Target, ArsC family transcriptional regulator from Chlamydiia: MKLYVYDKCSTCKKAISFLKRIECEVIIENIKKNPPTEDELFAMLTFFNGNKKKLINTSGLLYKELNLKEKIETMETKELISLLSKNGMLIKRPFLISQNRGLVGFKEEEWQQFFKPKLRP
Starting antibody, each chain numbered sequentially as shown: VH: QVQLVQSGAEVKKPGASVKVSCKASGYTLDDPLFHWVRQAPGQGLEYMGWIHLDDGETNYAQKFQGRVTMTRDTSISTVYMEVRRLRSDDTAVYYCATENYFIDVWGQGTLVTVSS VL: DIVMTQSPSSLSASVGDRVTITCRASQNIHINLHWYQHEPGKAPKLLIYAISQLKGGVTSRFSGSGSGTDFTLTISTLQPEDFATYYCLQTAGQIPTFGGGTKVDIK

Structure prediction before any mutation:
Amino acid sequence: MKLYVYDKCSTCKKAISFLKRIECEVIIENIKKNPPTEDELFAMLTFFNGNKKKLINTSGLLYKELNLKEKIETMETKELISLLSKNGMLIKRPFLISQNRGLVGFKEEEWQQFFKPKLRP
Amino acid sequence: QVQLVQSGAEVKKPGASVKVSCKASGYTLDDPLFHWVRQAPGQGLEYMGWIHLDDGETNYAQKFQGRVTMTRDTSISTVYMEVRRLRSDDTAVYYCATENYFIDVWGQGTLVTVSS
Amino acid sequence: DIVMTQSPSSLSASVGDRVTITCRASQNIHINLHWYQHEPGKAPKLLIYAISQLKGGVTSRFSGSGSGTDFTLTISTLQPEDFATYYCLQTAGQIPTFGGGTKVDIK
Repeated sequence: MKLYVYDKCSTCKKAISFLKRIECEVIIENIKKNPPTEDELFAMLTFFNGNKKKLINTSGLLYKELNLKEKIETMETKELISLLSKNGMLIKRPFLISQNRGLVGFKEEEWQQFFKPKLRP
Repeated sequence: QVQLVQSGAEVKKPGASVKVSCKASGYTLDDPLFHWVRQAPGQGLEYMGWIHLDDGETNYAQKFQGRVTMTRDTSISTVYMEVRRLRSDDTAVYYCATENYFIDVWGQGTLVTVSS
Repeated sequence: DIVMTQSPSSLSASVGDRVTITCRASQNIHINLHWYQHEPGKAPKLLIYAISQLKGGVTSRFSGSGSGTDFTLTISTLQPEDFATYYCLQTAGQIPTFGGGTKVDIK
């Protein structure tokens, strides 16, 4: 399982703290230096039933500079995935992925449900 | 590389049960999900259901509800698929598969022949 | 369960032909459509995932297109090793389902 994070991201810090509390080891990647691959981004997109907005950091400067709000729904999926794989700061973080499922962003309830088999009462 | 090795071919009579095993080996999968698919002679691929190795959660295709049971043994990284009350139309090659982001790692297949 | 209607069920073609195979889903499956090649005596092989993404090591003669409910697999220049049965698979539902398959035979 891989976790893509940015060191100045407060929600990423919450995710790391959650994983420490449940004693779950993951491979940590810097999302800016080593963004998710195109295969990983396509997999995540399938996990969210093609919802492109789920993958995108809409609060970032680059999102505004590229005017993606107006383009996202008409942009070809291949083009969007290529753009994200080359610009890690456009990707919603933390980005947690395994071979068959994943999460983007951090919400305690979503993460508790995701890790339900590994949680101890 | 992950490899899936299935148990050997079986010959059964109608009304019997069969249990096919699928063992994963190679590098460790994280929270693996295993799929079962069959192909009867002259027929297409038919999806049967899935099982999570870690917690044993299952889901079966509607056609197989009530006759198929999937189980696992986490200590040996193995999943099992059992078909009860076998009929002649259950004669098929049974495959297990798992995901590397997509379903692309397959067992070698297990021929189950149901004949009187 | 989501029904996948695949057509044609079989076709005859010559080496060098362009082949087109279609799948239609009973509901919107977004990008969760994959294509498999199956040869007798072998396990199925993933060719294309997420409509159009070529699996690593698969020849570029294969391509996929479509959206939502209608999807197409194309073999641009049929080769001897391409005579097999092809299946679409949807993974949008709780239970994946295959199309009925398309057998590609030598003419």

Every structure and every binding outcome here comes from a structure prediction model; nothing has been measured in an assay.

## VH E99N/VH Y101S/VL N32L

VH E99N/VH Y101S/VL N32L probably impairs binding, and the predicted loss is large. The parent sequence stays as it is. In the parent, VH Y101 in CDR-H3 hydrogen-bonds to the target's E40, lies against A43, I97, S98 and Q99, and pairs backbone to backbone with Q99. VH E99 touches the target's N100, while VL N32 in CDR-L1 hydrogen-bonds to N49 and to the backbone of T46. The model can't place this mutant with confidence, so its new contacts are unknown. Serine has no aromatic ring to cover what Y101 covers, which may be much of the problem, but the three swaps are not separated.

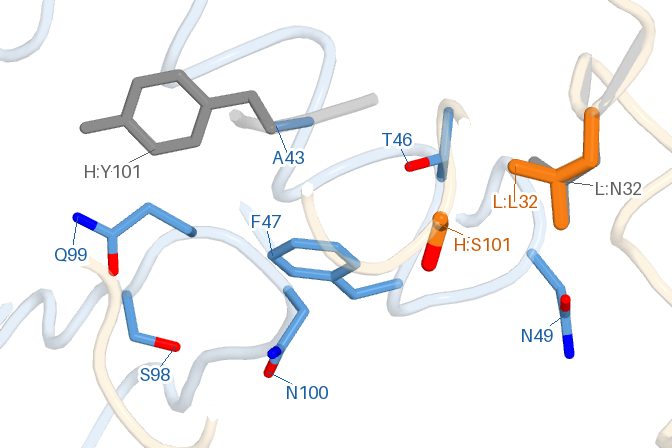
VH Y101S and VL N32L laid onto the earlier pose near target residues A43, T46, N49, S98, Q99 and N100, with old side chains gray, new ones orange and the target blue. Throughout, dashed lines are the polar contacts of just the one model drawn; a bond that most other predictions lack is treated as absent in the text.

## VH H52Y/VH E99N/VL A50G

The way I see it, VH H52Y/VH E99N/VL A50G is a gain for predicted binding, and it becomes the parent sequence. VH H52 in CDR-H2 has no steady contact with the target; Y52 hydrogen-bonds to the target's N100. VH N99 keeps the contact with N100 that E99 had. VL G50 in CDR-L2 only grazes F42, where A50 sat against it. Nearby, VH D30 now hydrogen-bonds to the backbone of M1 and touches S98 and Q99, though VL H30 gives up its bond to the backbone of N49. The new polar contact from Y52 is a plausible contributor, but no swap is tested alone.

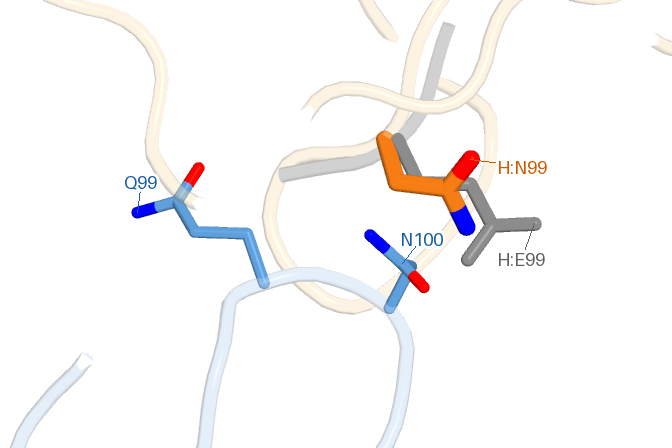
VH E99N beside target residues Q99 and N100.

## VH Y27W/VL I31L

According to the structural model, VH Y27W/VL I31L decreases binding to the target. The parent sequence is kept. VH residue 27 in CDR-H1 merely brushes the target's Q99, as tyrosine or as tryptophan. VL I31 in CDR-L1 sits in a greasy patch against F42, L45, T46 and G50; L31 keeps all of these except F42. VL N32 also loses its contacts with T46, and VH N100 its hydrogen bond to the target's Q99, while the backbone of VH D30 gains one there. Leucine is as greasy as isoleucine but shaped differently, so a poorer fit at F42 may contribute.

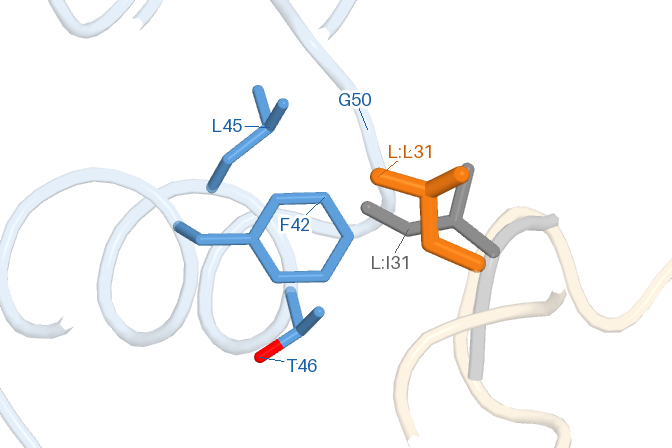
VL I31L against target residues F42, L45, T46 and G50.

## VH D30R/VH N99D/VL N32D

Grafting VH D30R/VH N99D/VL N32D onto the running best is predicted to loosen its grip on the target severely. The mutant is dropped. Before the swaps, VH D30 hydrogen-bonds to the backbone of M1 and rests on S98 and Q99, VH N99 touches the target's N100, and VL N32 bonds to N49 and the backbone of T46. Afterwards the model gives no dependable placement. All three swaps alter charge: one reverses it, and two put a negative charge where a neutral amide met the target. That may upset a largely polar edge, though the blame can't be divided.

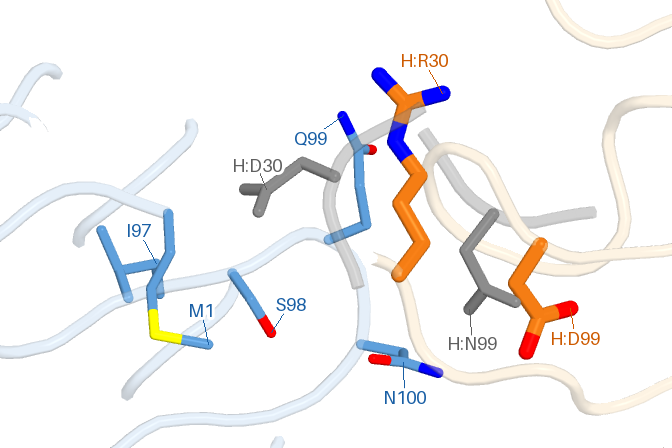
VH D30R and VH N99D near target residues M1, I97, S98, Q99 and N100.

## VH D30S/VH Y101Q/VL H30Y

VH D30S/VH Y101Q/VL H30Y probably impairs binding, again by a wide predicted margin. The parent sequence carries on unchanged. VH D30 contributes its bond to M1's backbone, VL H30 lies on the target's N49, and VH Y101 spans E40, A43, I97 and Q99. None of these contacts can be read reliably in the mutant. Glutamine is polar and can hydrogen-bond, but it lacks tyrosine's ring, so it may cover the greasy A43 and I97 poorly. The other two swaps could also matter.

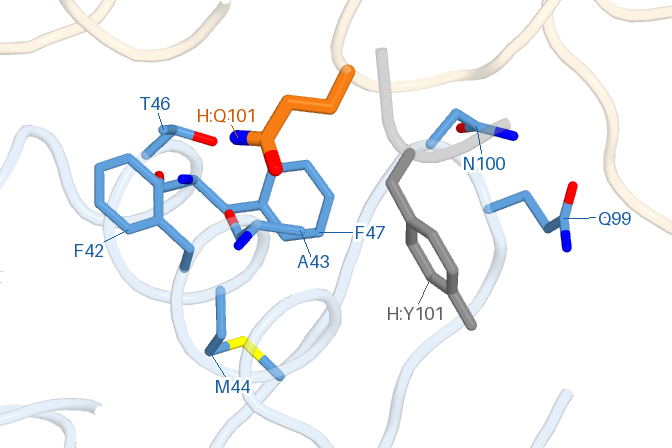
VH Y101Q laid onto the earlier pose near target residues F42, A43, T46, Q99 and N100.

## VL Q53R/VL A92Y

The way I see it, VL Q53R/VL A92Y is a gain for predicted binding, and both swaps are carried forward. VL Q53 in CDR-L2 touches only the target's F42. R53 keeps F42, reaches E38, and forms salt bridges with E38 and D39. In CDR-L3, VL A92 has no steady contact, whereas Y92 lies on N49. There are costs: VL N32 loses its contacts with T46, and VH N100 its bond to the target's Q99. A positive side chain facing two acidic ones is the likeliest source of the gain, though Y92 arrives with it.

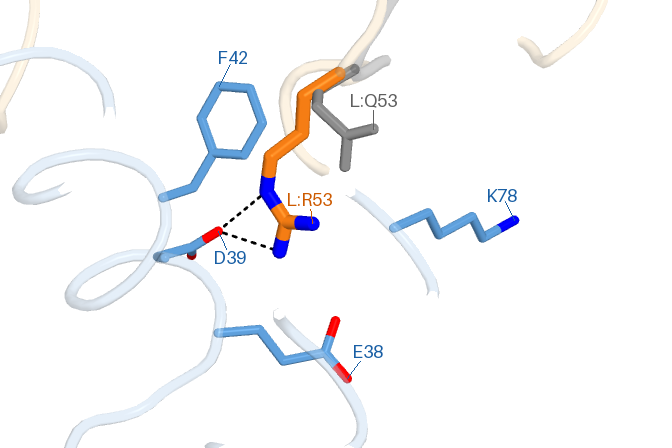
VL Q53R facing target residues E38, D39 and F42.

## VH N99S/VL R53H

According to the structural model, VH N99S/VL R53H decreases binding to the target. The parent sequence holds. VH S99 hydrogen-bonds to the target's N100, where N99 only packed against it. VL H53 keeps F42 but loses E38 and D39, salt bridges included. VH D30, D31 and Y52 each give up a contact as well, at the backbone of Q99, at M1 and at N100. Losing the opposite-charge pairing at R53 fits the poorer result, although N99S may share in it.

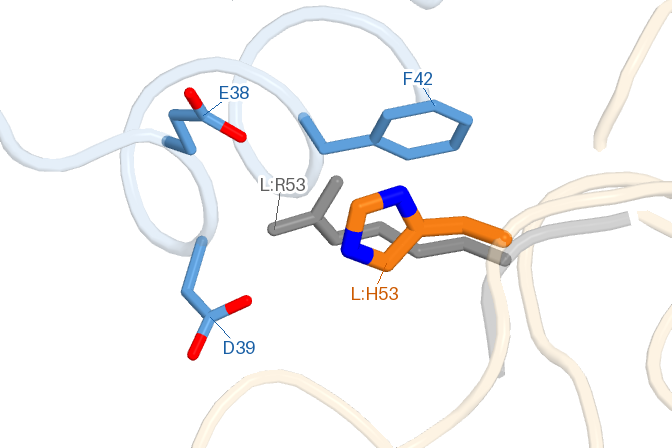
VL R53H near target residues E38, D39 and F42.

## VH Y101T/VL Y92L

Grafting VH Y101T/VL Y92L onto the running best is predicted to loosen its grip on the target badly. Neither swap is kept. VH Y101 holds its place between E40, A43, I97, S98 and Q99, and VL Y92 lies on N49. The mutant's pose is too uncertain to say what replaces them. Threonine keeps a hydroxyl but has no ring, which suggests that a hydroxyl alone is not enough at 101. VL Y92L remains a possible accomplice.

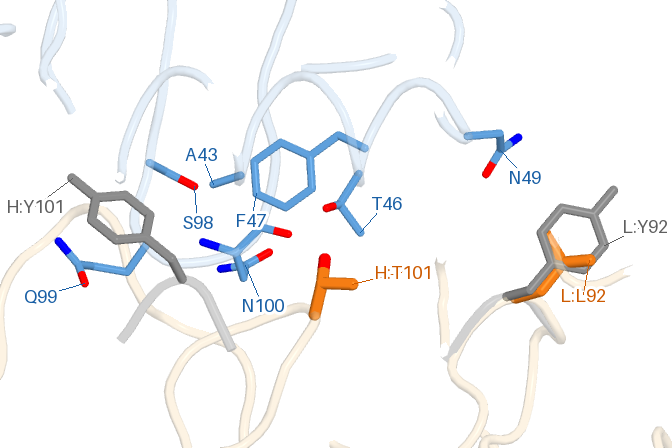
VH Y101T and VL Y92L laid onto the earlier pose near target residues A43, N49, S98, Q99 and N100.

## VH D31E/VH L33F/VH Y101H

VH D31E/VH L33F/VH Y101H probably impairs binding, with a large predicted drop. The parent sequence remains. VH D31 in CDR-H1 is busy: a salt bridge with R101, a hydrogen bond to S98, a backbone bond to N100 and contact with M1. VH L33 rests on the target's N100, and Y101 makes its usual set of contacts. The model loses confidence in the whole arrangement. Glutamate keeps the charge of D31 but is longer, and histidine is a smaller, more polar ring than tyrosine; either change could disturb a close fit.

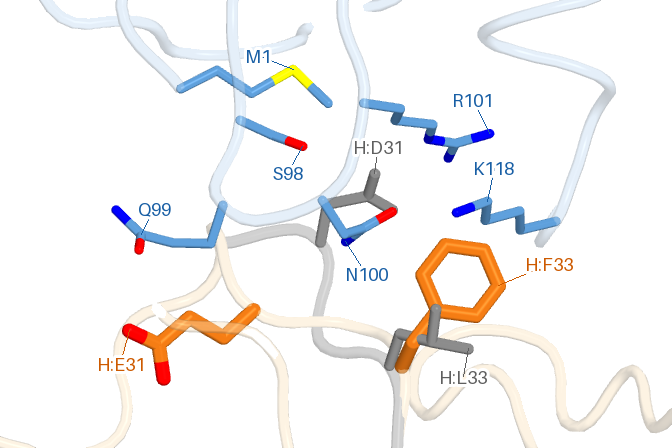
VH D31E and VH L33F laid onto the earlier pose near target residues M1, S98, N100 and R101.

## VH Y52W/VH Y101S/VL Y49W

The way I see it, VH Y52W/VH Y101S/VL Y49W is a heavy loss for predicted binding, and the parent sequence stands. This time the contacts can be read. VH S101 does no more than graze Q99; the contacts with E40, A43, I97 and S98 are gone. VH W52 touches N100 and R101 but loses the hydrogen bond to N100. VL W49, a framework position, covers D39, F42 and A43 but loses its bond to D39. Both tryptophans add bulk and give up a tyrosine hydroxyl, yet the emptied site at 101 looks like the biggest change.

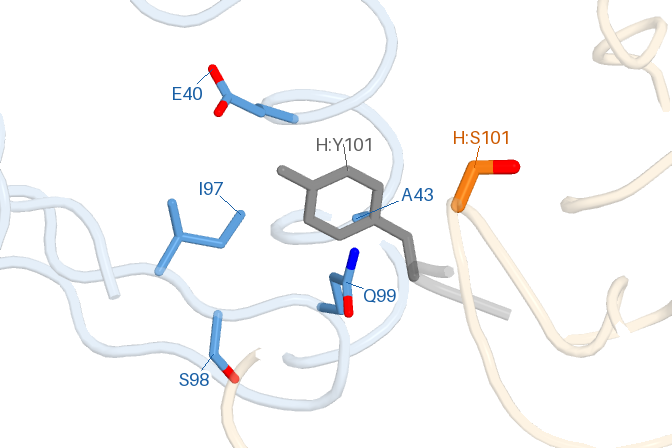
VH Y101S near target residues E40, A43, I97, S98 and Q99.

## VL N32H/VL Y49H

According to the structural model, VL N32H/VL Y49H sharply decreases binding to the target. The parent sequence is retained. VL N32 hydrogen-bonds to N49, and VL Y49 both bonds to D39 and lies on F42. With two histidines, no trustworthy pose emerges. Histidine is less greasy than tyrosine, so it may be a weaker partner for F42, but the two positions can't be told apart here.

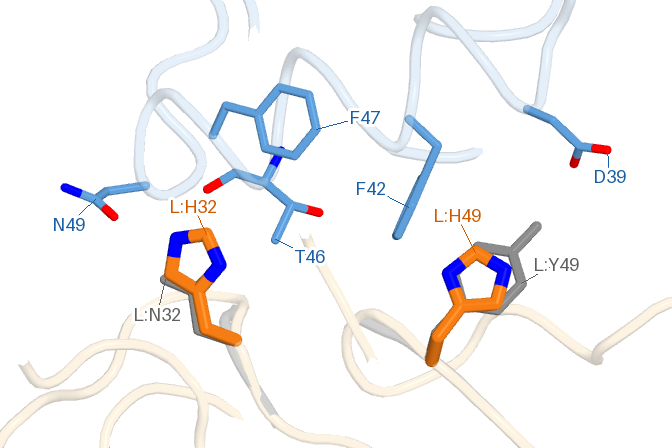
VL Y49H and VL N32H laid onto the earlier pose near target residues D39, F42, T46 and N49.

## VH D31N/VL I31L

Grafting VH D31N/VL I31L onto the running best is predicted to loosen its grip on the target greatly. It is not adopted. VH N31 keeps only the backbone bond to N100; the salt bridge with R101 and the contacts with M1 and S98 disappear. VL L31 still touches L45, T46 and G50, just as I31 does in this parent. VH D30 and Y52 also lose hydrogen bonds, to M1's backbone and to N100. Asparagine has no charge to offer R101, which probably explains much of the drop.

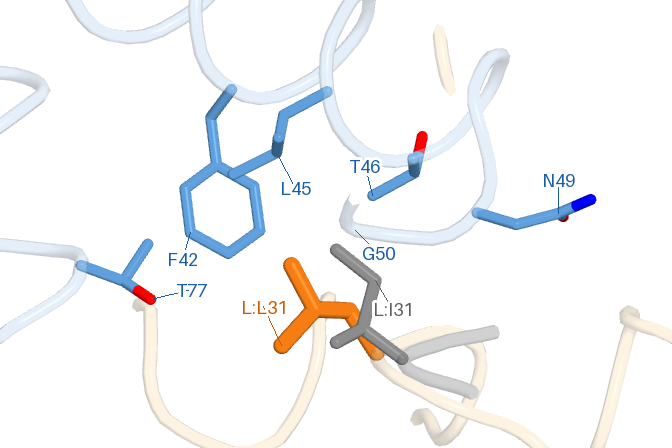
VL I31L near target residues L45, T46, N49 and G50.

## VH L33S/VH N100Q/VL I31H

VH L33S/VH N100Q/VL I31H probably impairs binding, and strongly so in the prediction. The parent sequence survives. VH L33 rests on the target's N100, VH N100 scarcely meets Q99, and VL I31 covers L45, T46 and G50. The mutant's binding pose can't be trusted. Two greasy side chains become polar at once, which may strip cover from L45 in particular.

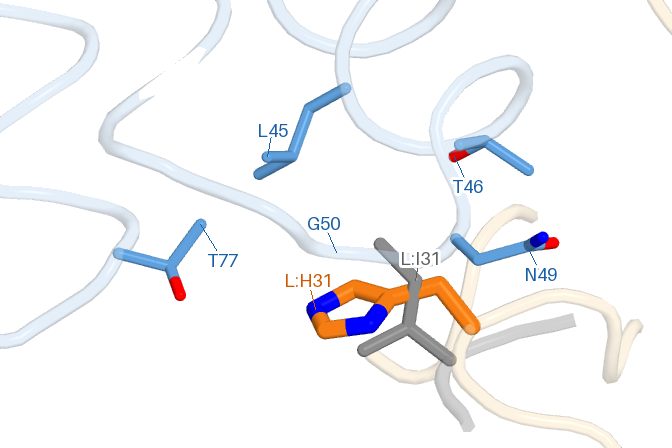
VL I31H near target residues L45, T46, N49 and G50.

## VH D55E/VL Y92F

The way I see it, VH D55E/VL Y92F is a non-event for predicted binding, so the parent sequence is left alone. VH D55 in CDR-H2 has no steady contact, while E55 touches P117 and K118 and forms a salt bridge with K118. VL F92 lies on N49 as Y92 does. The contacts look richer without a predicted benefit, perhaps because a salt bridge at an exposed edge earns little.

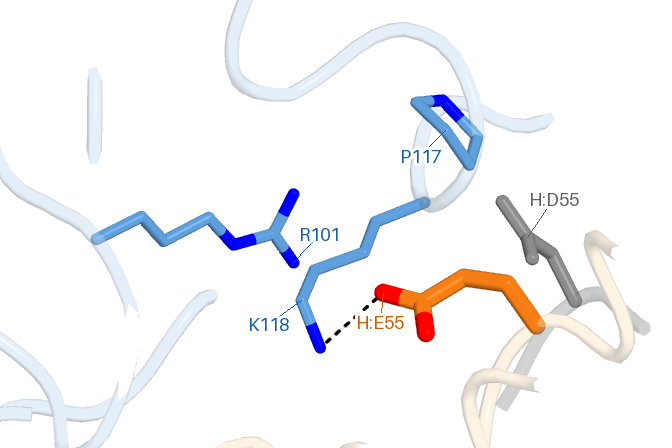
VH D55E near target residues R101, P117 and K118.

## VH N99Q/VL Y92K

According to the structural model, VH N99Q/VL Y92K greatly decreases binding to the target. The parent sequence is kept. Both new side chains hold their old contacts, Q99 with the target's N100 and K92 with N49. The losses lie elsewhere: VH D31 leaves M1, Y52 loses its bond to N100, and Y101 leaves S98. Some new contacts with Q99 and F42 appear. Glutamine's extra length may push neighbors aside, but the contacts don't fully explain so large a drop.

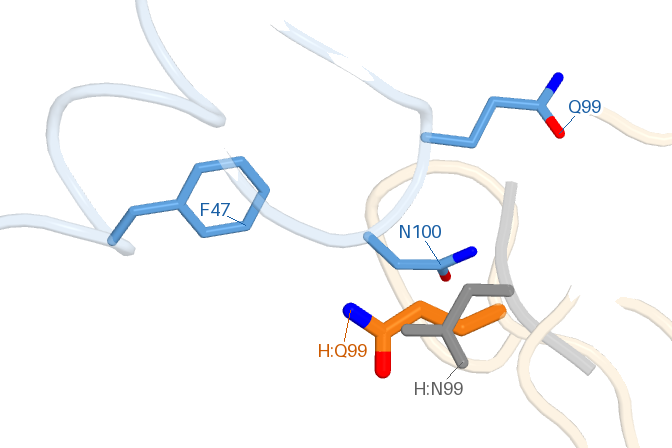
VH N99Q near target residues F47, Q99 and N100.

## VH P32L/VH D55S

Grafting VH P32L/VH D55S onto the running best is predicted to improve its grip on the target, and the mutant becomes the new parent. VH residue 32 in CDR-H1 only skims the target's N100 before and after. VH S55 settles against P117, where D55 had no steady contact. VH D30 loses its contacts with S98 and Q99 but keeps its bond to M1's backbone. A small, uncharged serine may suit P117 better than aspartate, yet the contacts alone don't account for the gain.

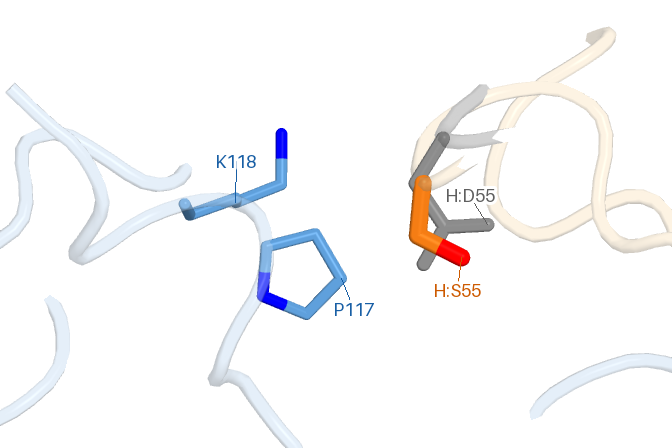
VH D55S near target residues P117 and K118.

## The final design

This last mutant is the overall best, predicted to bind far better than the starting antibody. It carries VH P32L/H52Y/D55S/E99N and VL A50G/Q53R/A92Y.

Final sequence: VH: QVQLVQSGAEVKKPGASVKVSCKASGYTLDDLLFHWVRQAPGQGLEYMGWIYLDSGETNYAQKFQGRVTMTRDTSISTVYMEVRRLRSDDTAVYYCATNNYFIDVWGQGTLVTVSS VL: DIVMTQSPSSLSASVGDRVTITCRASQNIHINLHWYQHEPGKAPKLLIYGISRLKGGVTSRFSGSGSGTDFTLTISTLQPEDFATYYCLQTYGQIPTFGGGTKVDIK

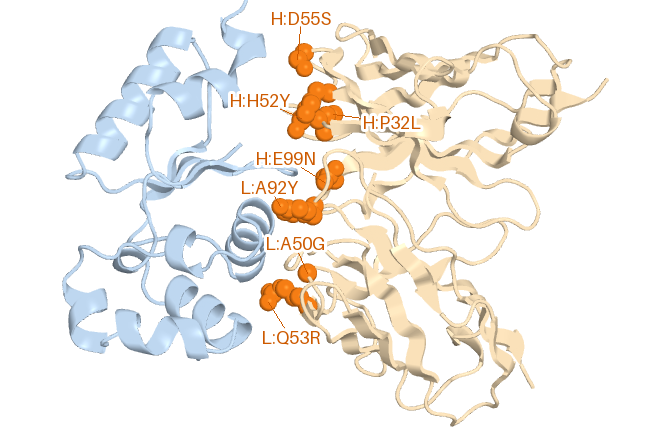
The whole final complex, target pale blue and antibody pale orange, with the side chains that differ from the start shown as orange spheres.

## What this target wants from a binder

The predictions favor keeping a tyrosine at VH 101, where it meets E40, A43, I97, S98 and Q99. Serine, glutamine, threonine and histidine all come with large predicted losses, though always alongside other swaps. They also favor aspartate at VH 31, facing R101; asparagine and glutamate both fare badly in company.

On the light chain, they favor a positive side chain at 53, opposite E38 and D39, a tyrosine at 49 for D39 and F42, and isoleucine at 31 against L45 and T46. VL N32 is best left alone, since leucine, aspartate and histidine all appear in mutants that fall far behind.

Around the target's N100, a short neutral asparagine at VH 99 and a tyrosine at VH 52 look favorable. At VH 55, serine appears in a gain and glutamate in a tie, so an added charge there seems unnecessary. VL 92 tolerates tyrosine or phenylalanine, with leucine and lysine less certain.

What to avoid, on these predictions, is shrinking the ring at VH 101, removing the charge at VH 31 or VL 53, and placing polar groups against the greasy patch around L45. Most swaps were made together, so each of these lessons is a strong hint rather than an isolated effect.